Nanobody substitutions against a Dermatophilus congolensis nucleotidyltransferase domain protein

The target is the polymerase beta nucleotidyltransferase domain-containing protein of Dermatophilus congolensis.

Target sequence: MATVTQTMHQLQNPQLTSTLRDLCVEHEIALLMLHGTCVTSTTDAPRLDLAYLPAHSNIDHLRVVTAFLAILPTERLDIIALNWDDPIAAHTAFENGRPLYENEPNLFTTLRHQAAIDYAHSHWLHDFTLPTRTPYWEA

Starting nanobody, numbered sequentially along the chain: DVQLVESGGGVVQPGGSLRLSCVASGYTSSINFMGWYRQAPGKEREKVAHIAGDGGTAYADSAKGRFTISRDESKNTVYLQMNSLRPEDTAAYYCRATSARLGKEYWGQGTLVTVSS

Predicted complex (target, then binder):
Amino acid sequence: MATVTQTMHQLQNPQLTSTLRDLCVEHEIALLMLHGTCVTSTTDAPRLDLAYLPAHSNIDHLRVVTAFLAILPTERLDIIALNWDDPIAAHTAFENGRPLYENEPNLFTTLRHQAAIDYAHSHWLHDFTLPTRTPYWEA
Amino acid sequence: DVQLVESGGGVVQPGGSLRLSCVASGYTSSINFMGWYRQAPGKEREKVAHIAGDGGTAYADSAKGRFTISRDESKNTVYLQMNSLRPEDTAAYYCRATSARLGKEYWGQGTLVTVSS
Repeated sequence: MATVTQTMHQLQNPQLTSTLRDLCVEHEIALLMLHGTCVTSTTDAPRLDLAYLPAHSNIDHLRVVTAFLAILPTERLDIIALNWDDPIAAHTAFENGRPLYENEPNLFTTLRHQAAIDYAHSHWLHDFTLPTRTPYWEA
Repeated sequence: DVQLVESGGGVVQPGGSLRLSCVASGYTSSINFMGWYRQAPGKEREKVAHIAGDGGTAYADSAKGRFTISRDESKNTVYLQMNSLRPEDTAAYYCRATSARLGKEYWGQGTLVTVSS
């Protein structure tokens, strides 16, 4: 079983990133990213933190997590599913995120911006600028 | 919103071929995945195939080698080419689209495929 540091280096290998893409396509995952301390402090990270954004709310999360565990050889792997009902968790993950797979160009940047807006909306913008609460990513 | 309209269903003999089409309209730039599901009478709806925004595809085991999903250059129309059809392929076939940005999935009304033996 590889260390977190060894796995971070392996994520530069096109064969592994292609396998991750195929898994994301199979399970309808629109975005896969690293987040947390493995992004901000790569030499001393205690674990590999992954976040994925499913393309819909009815994904079988256990099957997705099991598939990632089967292909990532790290000794410590944390995997979270992003959802738009938790703007604090989404913003935290995106703030220092590094995309591994994007379903379309610039998806990470677009969604990071949306997460920042949702966080600001939930936090303290209600008094002046938002007369009603509507999640920005719902049409 | 996104609206999906299927076409191309019909009655064919075993071994025959059909091509299903699904046209998406509305806020189609939000769609990340499009694909096909089917539901036979008395059975649960099951995935047949889907295609990602980057062109990647995935197929159910029952579809591999016989069915091909594709889309046009605009990415608003998705096709399912069904070859070597069998009576067990008889089902209502539904187009599905999903959006990660909206957290939503959309379904068409379905098109019926009957493979008569």

All structures and binding outcomes here are computed predictions rather than measurements.

With p.Thr98Ser in the binder's CDR3, predicted binding comes out about equal to that of the starting design. Thr98 rests against target Ala55 and His56. Serine, a methyl group smaller, gives up His56 but hydrogen bonds to the Ala55 backbone, apparently an even trade. The starting design remains the current lead.

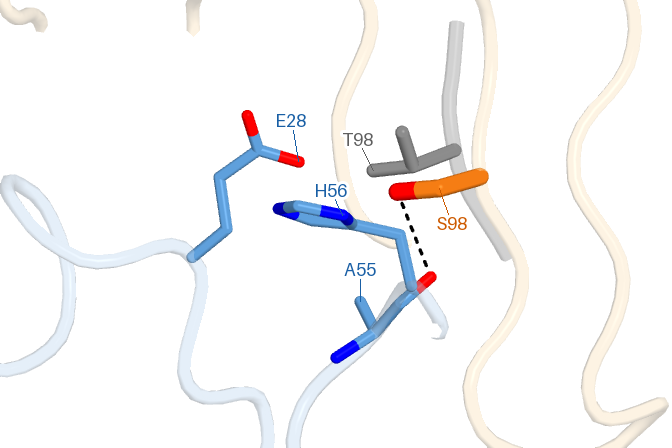
Binder p.Thr98Ser near target Glu28, Ala55 and His56, with the old side chain gray, the new one orange and target residues blue. In every panel, a dashed line is a polar contact in that particular model; the text counts only contacts that most of the models share.

Modelling p.Ser29Leu, in CDR1, places the candidate level with the current lead. Ser29 only grazes target Glu104, and leucine finds no lasting partner, so the added hydrophobic surface seems to go unused. The substitution is not kept.

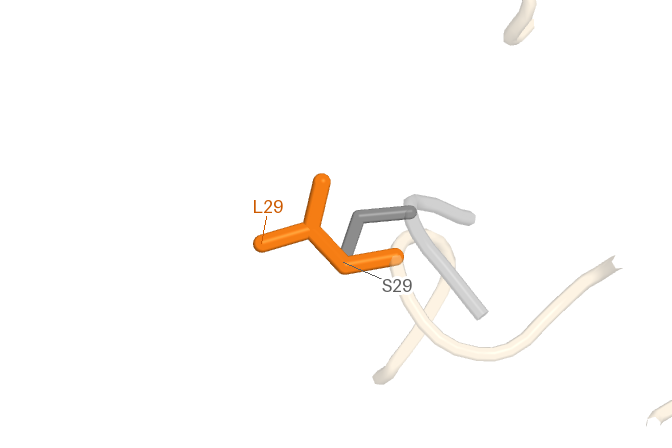
Binder p.Ser29Leu, with no target residue near enough to be drawn.

The computed verdict on p.Ser29Gly, p.Phe33Ile and p.Arg96Leu together is greatly reduced binding, and the candidate is dropped. In the current lead, Phe33 of CDR1 lies against target Val25, Glu28, Ile29 and Ala55, while Arg96 of CDR3 forms a salt bridge with Glu28 and a hydrogen bond to His56. The candidate has no reliable docked position. Losing the ring or the positive charge could each be responsible.

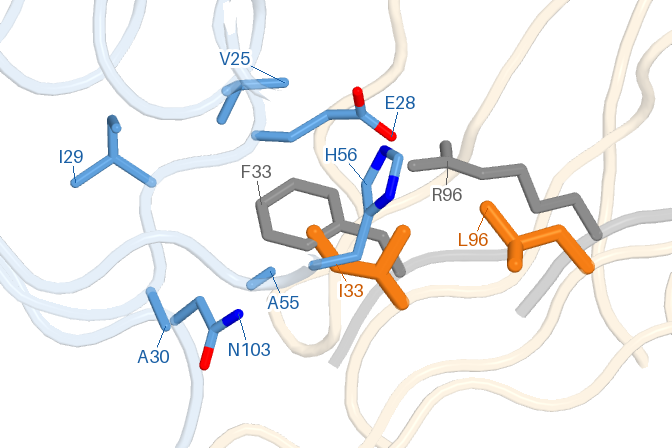
Binder p.Phe33Ile and p.Arg96Leu near target Val25, Glu28, Ile29, Ala55 and His56.

The predicted affinity conferred by p.Leu102Tyr roughly equals that of the current lead. This CDR3 leucine just brushes Ala139 at the target's C terminus, and tyrosine makes no persistent contact. With little to gain or lose there, the current lead stands.

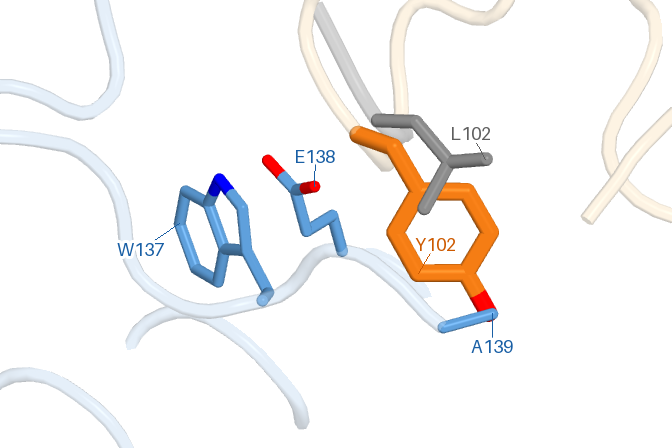
Binder p.Leu102Tyr near target Trp137, Glu138 and Ala139.

Relative to the current lead, p.Leu102Asp is predicted to make the nanobody a better binder. Aspartate also has no steady target partner, so its own contacts do not explain the gain. Elsewhere, binder Gly103 gains a backbone hydrogen bond with target Ser57, binder Glu105 meets His56, and binder Ala58 meets Glu26, while binder Ala100 and Arg101 lose packing on target Ala55 and Leu111. The small charged residue may let CDR3 settle differently. This candidate becomes the current lead.

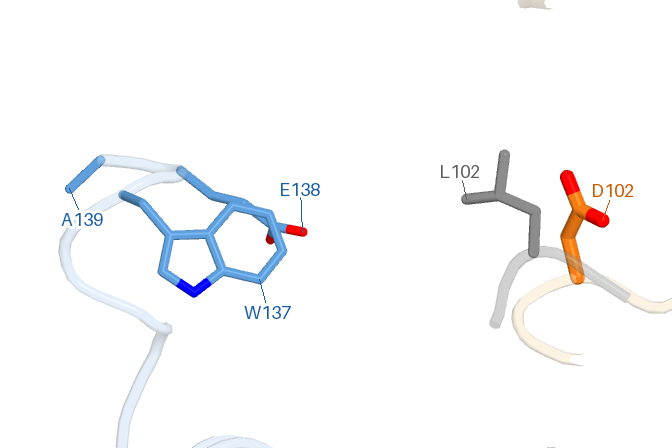
Binder p.Leu102Asp near target Trp137, Glu138 and Ala139.

With p.Gly53Phe and p.Asp54Glu in CDR2 and p.Arg101Tyr in CDR3, modelled binding comes out stronger than for the current lead. Phe53 trades glycine's backbone hydrogen bond to target Asn103 for packing against Asn103 and Glu104. The longer Glu54 keeps the salt bridge with target Arg21 and adds a hydrogen bond to target Tyr101. Where binder Arg101 made only glancing contact, tyrosine lies against the helical target residues Leu107 and Leu111 and hydrogen bonds to Glu104, using both ring and hydroxyl. Any of these could contribute, and all three are carried forward.

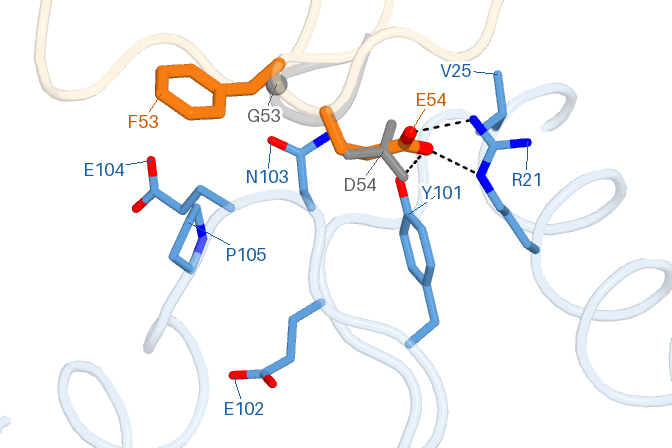
Binder p.Asp54Glu and p.Gly53Phe near target Arg21, Tyr101, Asn103 and Glu104.

Modelling p.Thr98Ala, p.Ser99Arg and p.Tyr101Leu, all in CDR3, places the candidate about level with the current lead. Ala98 cannot make the hydrogen bond that threonine now has with target Glu28. Leu101 loses target Glu104 and Leu107, keeps Leu111, and reaches Gln114 and Trp137. Arg99 adds a salt bridge with target Glu138, and binder Lys47 gains one with Glu28. Gains and losses appear to cancel, and nothing is kept.

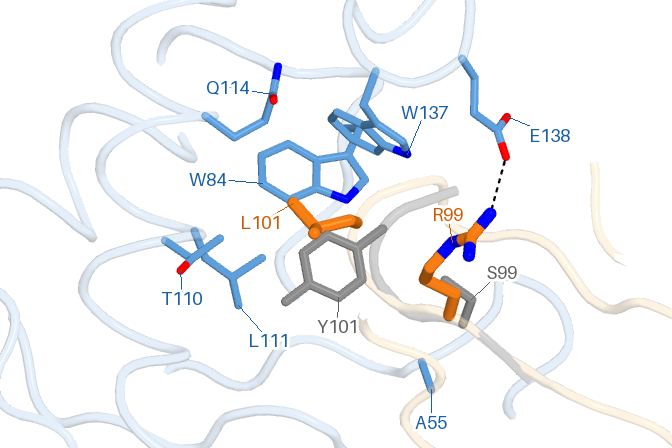
Binder p.Tyr101Leu and p.Ser99Arg near target Leu111, Gln114, Trp137 and Glu138.

The computed verdict on p.Glu54Asp, p.Thr98Ile and p.Tyr101Lys is sharply reduced binding. No dependable complex emerges, and the candidate is set aside. Isoleucine lacks the hydroxyl that Thr98 offers target Glu28, and lysine puts a charge where a ring lay against target Leu107 and Leu111. Earlier designs dock with Asp54, Ala98 or Arg101, though, so no single loss clearly explains the result.

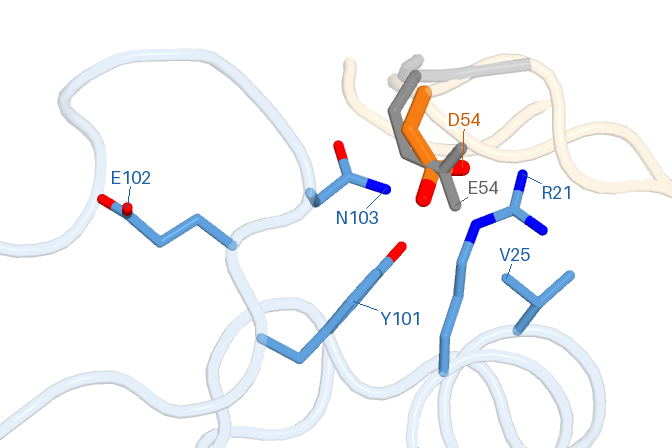
Binder p.Glu54Asp, laid onto the earlier design's pose, near target Arg21, Tyr101 and Asn103.

The predicted affinity conferred by p.Gly55Leu, p.Thr57Gly and p.Thr98Ser falls far short of the current lead's, which stays in place. Gly55 and Thr57 of CDR2 make only slight contact with target Arg21 and Val25, yet the candidate cannot be placed with confidence. Since p.Thr98Ser was harmless alone, suspicion falls on CDR2, where moving a flexible glycine might disturb the loop's shape.

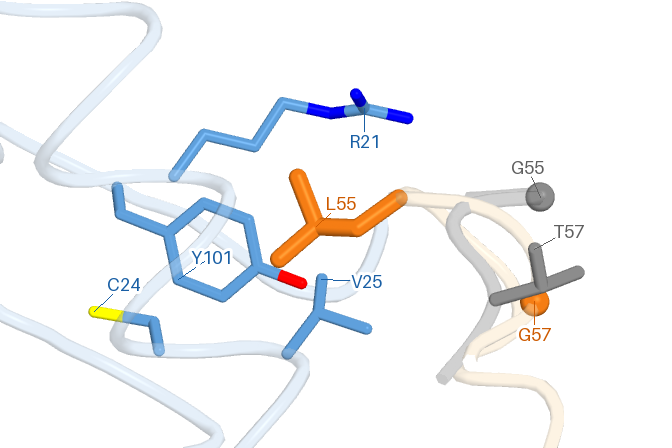
Binder p.Gly55Leu and p.Thr57Gly, laid onto the earlier design's pose, near target Arg21 and Val25.

Relative to the current lead, p.Phe33Val is predicted to make the nanobody a far poorer binder, and it is rejected. This substitution alone leaves no convincing docked structure. The flat ring spans target Val25, Glu28, Ile29 and Ala55, and short, branched valine probably cannot fill that space. The same reasoning fits the earlier candidate with isoleucine here.

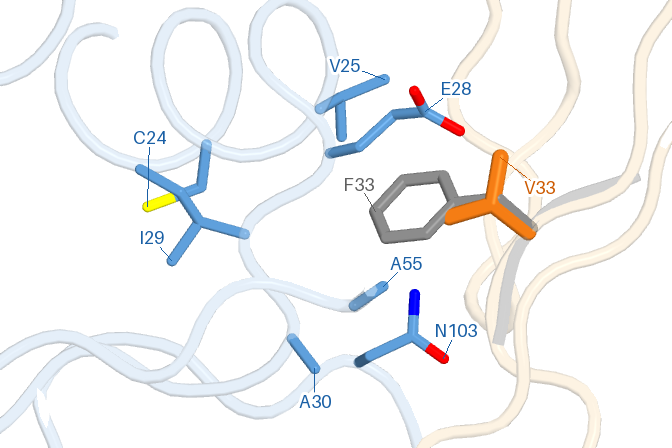
Binder p.Phe33Val, laid onto the earlier design's pose, near target Val25, Glu28, Ile29 and Ala55.

With p.Phe53Gly, p.Glu54Asp and p.Ser99Val, expected binding comes out weaker than for the current lead. Restoring the original CDR2 residues keeps the salt bridge with target Arg21 but removes the ring from target Asn103 and Glu104, along with the hydrogen bond to target Tyr101. Val99 loses serine's backbone hydrogen bond with target Ala55, and binder Thr98, Ala100 and Tyr101 lose hydrogen bonds as well. Both loops seem to loosen, and the candidate is dropped.

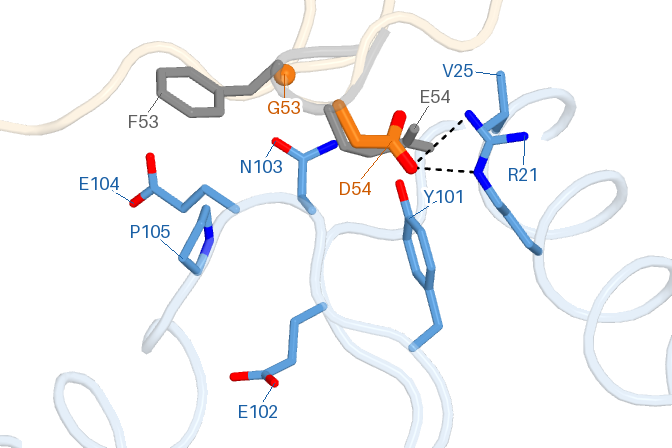
Binder p.Glu54Asp and p.Phe53Gly near target Arg21, Tyr101, Asn103 and Glu104.

Modelling p.Ala52Thr, p.Ser99Arg and p.Gly103Phe places the candidate far below the current lead. Thr52 still touches target Val25, as alanine did. Arg99 again pairs with target Glu138, but the backbone hydrogen bond with Ala55 is gone. Phe103 presses against target Pro54, His56, Asn83 and Trp84 while losing glycine's backbone bond with Ser57. Binder Glu54 also parts from target Arg21 and Tyr101. The added bulk may shift the nanobody off these polar anchors, and none of it is kept.

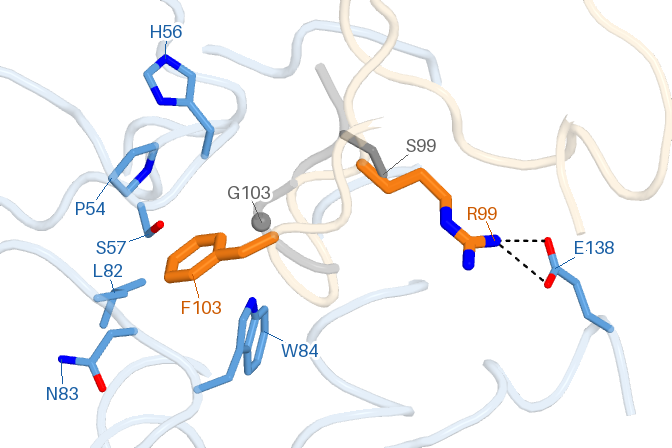
Binder p.Gly103Phe and p.Ser99Arg near target Pro54, His56, Ser57, Trp84 and Glu138.

The computed verdict on p.Phe33Leu, p.Tyr101Phe and p.Glu105Pro is much reduced binding, so the current lead stands. The model finds no trustworthy fit. Phe101 lacks the hydroxyl for target Glu104, and Pro105 lacks the carboxylate with which binder Glu105 can hydrogen bond to target His56 and Asn58. Losing the Phe33 ring may be enough, judging from valine, but leucine is not tested alone.

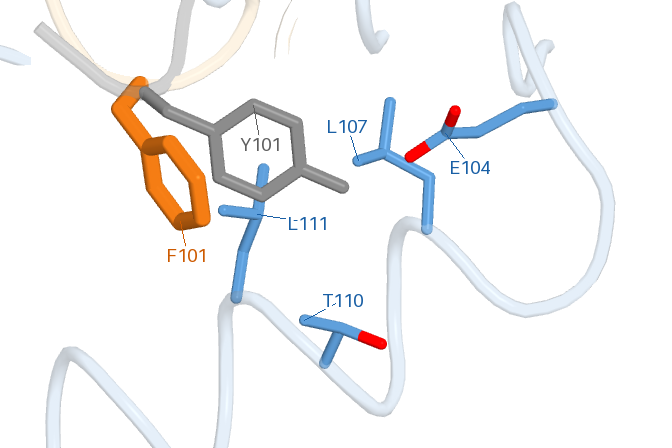
Binder p.Tyr101Phe, laid onto the earlier design's pose, near target Glu104, Leu107, Thr110 and Leu111.

The predicted affinity conferred by p.Phe53Ile, p.Gly56Trp and p.Gly103Leu trails that of the current lead. Ile53 retains packing on target Asn103 and Glu104, and Leu103 keeps the backbone bond with target Ser57 while adding contact with His56, Asn83 and Trp84. Trp56 lies against target Arg21 and Val25, which glycine hardly reached, but binder Glu54 loses its salt bridge with Arg21 and binder Ala52 leaves Val25. The large indole plausibly crowds its neighbours out. The candidate is not kept.

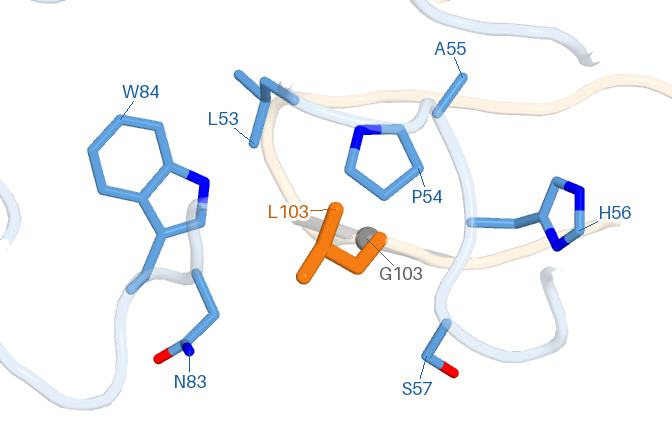
Binder p.Gly103Leu near target His56, Ser57, Asn83 and Trp84.

Relative to the current lead, p.Ser29Phe, p.Thr98Ser and p.Gly103Gln are predicted to make the nanobody a better binder. Phe29 has no stable target contact, although nearby binder Ser30 and Asn32 gain hydrogen bonds to target Glu104. Ser98 keeps threonine's hydrogen bond to target Glu28. Gln103 preserves the backbone bond with target Ser57, nestles against His56, Asn83 and Trp84, and hydrogen bonds to the backbone of Pro54, Leu82 and Trp84. An amide can satisfy exposed backbone groups as leucine and phenylalanine side chains cannot, which may help, though its effect is not isolated. All three substitutions enter the current lead.

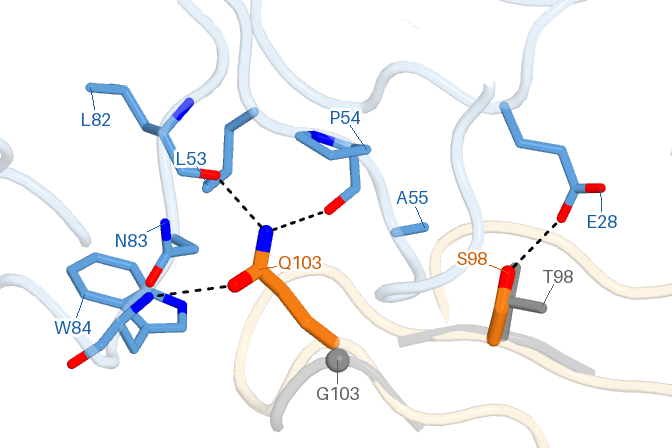
Binder p.Gly103Gln and p.Thr98Ser near target Glu28, Pro54, Ala55, Leu82 and Trp84.

With p.His50Tyr, p.Gly56Trp and p.Glu105Ser, predicted binding comes out far weaker than for the current lead, and the candidate is discarded. Its position on the target is uncertain. His50 of CDR2 hydrogen bonds to the backbone of target Val25 and sits against Glu28, where the longer tyrosine may not fit. Trp56 could again crowd target Arg21, whereas binder Glu105 has little contact left to lose.

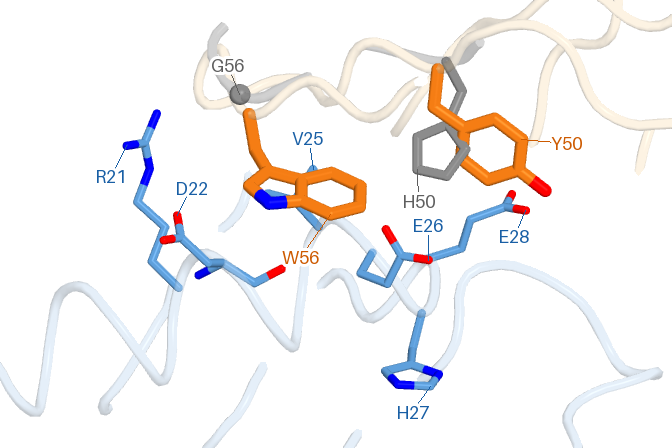
Binder p.His50Tyr and p.Gly56Trp, laid onto the earlier design's pose, near target Arg21, Val25 and Glu28.

The best design overall carries p.Ser29Phe, p.Gly53Phe, p.Asp54Glu, p.Thr98Ser, p.Arg101Tyr, p.Leu102Asp and p.Gly103Gln. It has a confidently modelled interface and is predicted to bind far better than the starting nanobody.

Final sequence: DVQLVESGGGVVQPGGSLRLSCVASGYTFSINFMGWYRQAPGKEREKVAHIAFEGGTAYADSAKGRFTISRDESKNTVYLQMNSLRPEDTAAYYCRASSAYDQKEYWGQGTLVTVSS

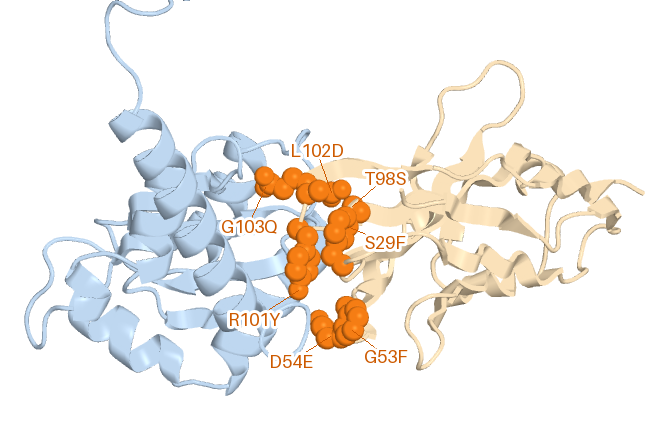
The final complex, with the target pale blue, the binder pale orange and side chains that differ from the start as orange spheres.

The predictions favor an aromatic ring at binder position 33, over target Val25, Glu28, Ile29 and Ala55, and this is the clearest requirement. Around it, the best design keeps His50 against the target Val25 backbone and Arg96 paired with target Glu28, with a small hydroxyl side chain at 98. In CDR2, the favored combination is Phe53 against target Asn103 and Glu104 with Glu54 reaching target Arg21 and Tyr101. In CDR3, it is Tyr101 against target Glu104, Leu107 and Leu111, and Gln103 bonding to the target backbone around Pro54 and Trp84. These preferences come from grouped substitutions and are less certain. Asp102 is favored on its own, apparently indirectly, while position 29 tolerates varied side chains.

The predictions argue against aliphatic replacements for Phe33 and, more tentatively, against bulk at binder positions 55 and 56. Extra hydrophobic packing is not expected to pay when it comes with the loss of the target Arg21 salt bridge or of CDR3's backbone hydrogen bonds to target Ala55 and Ser57.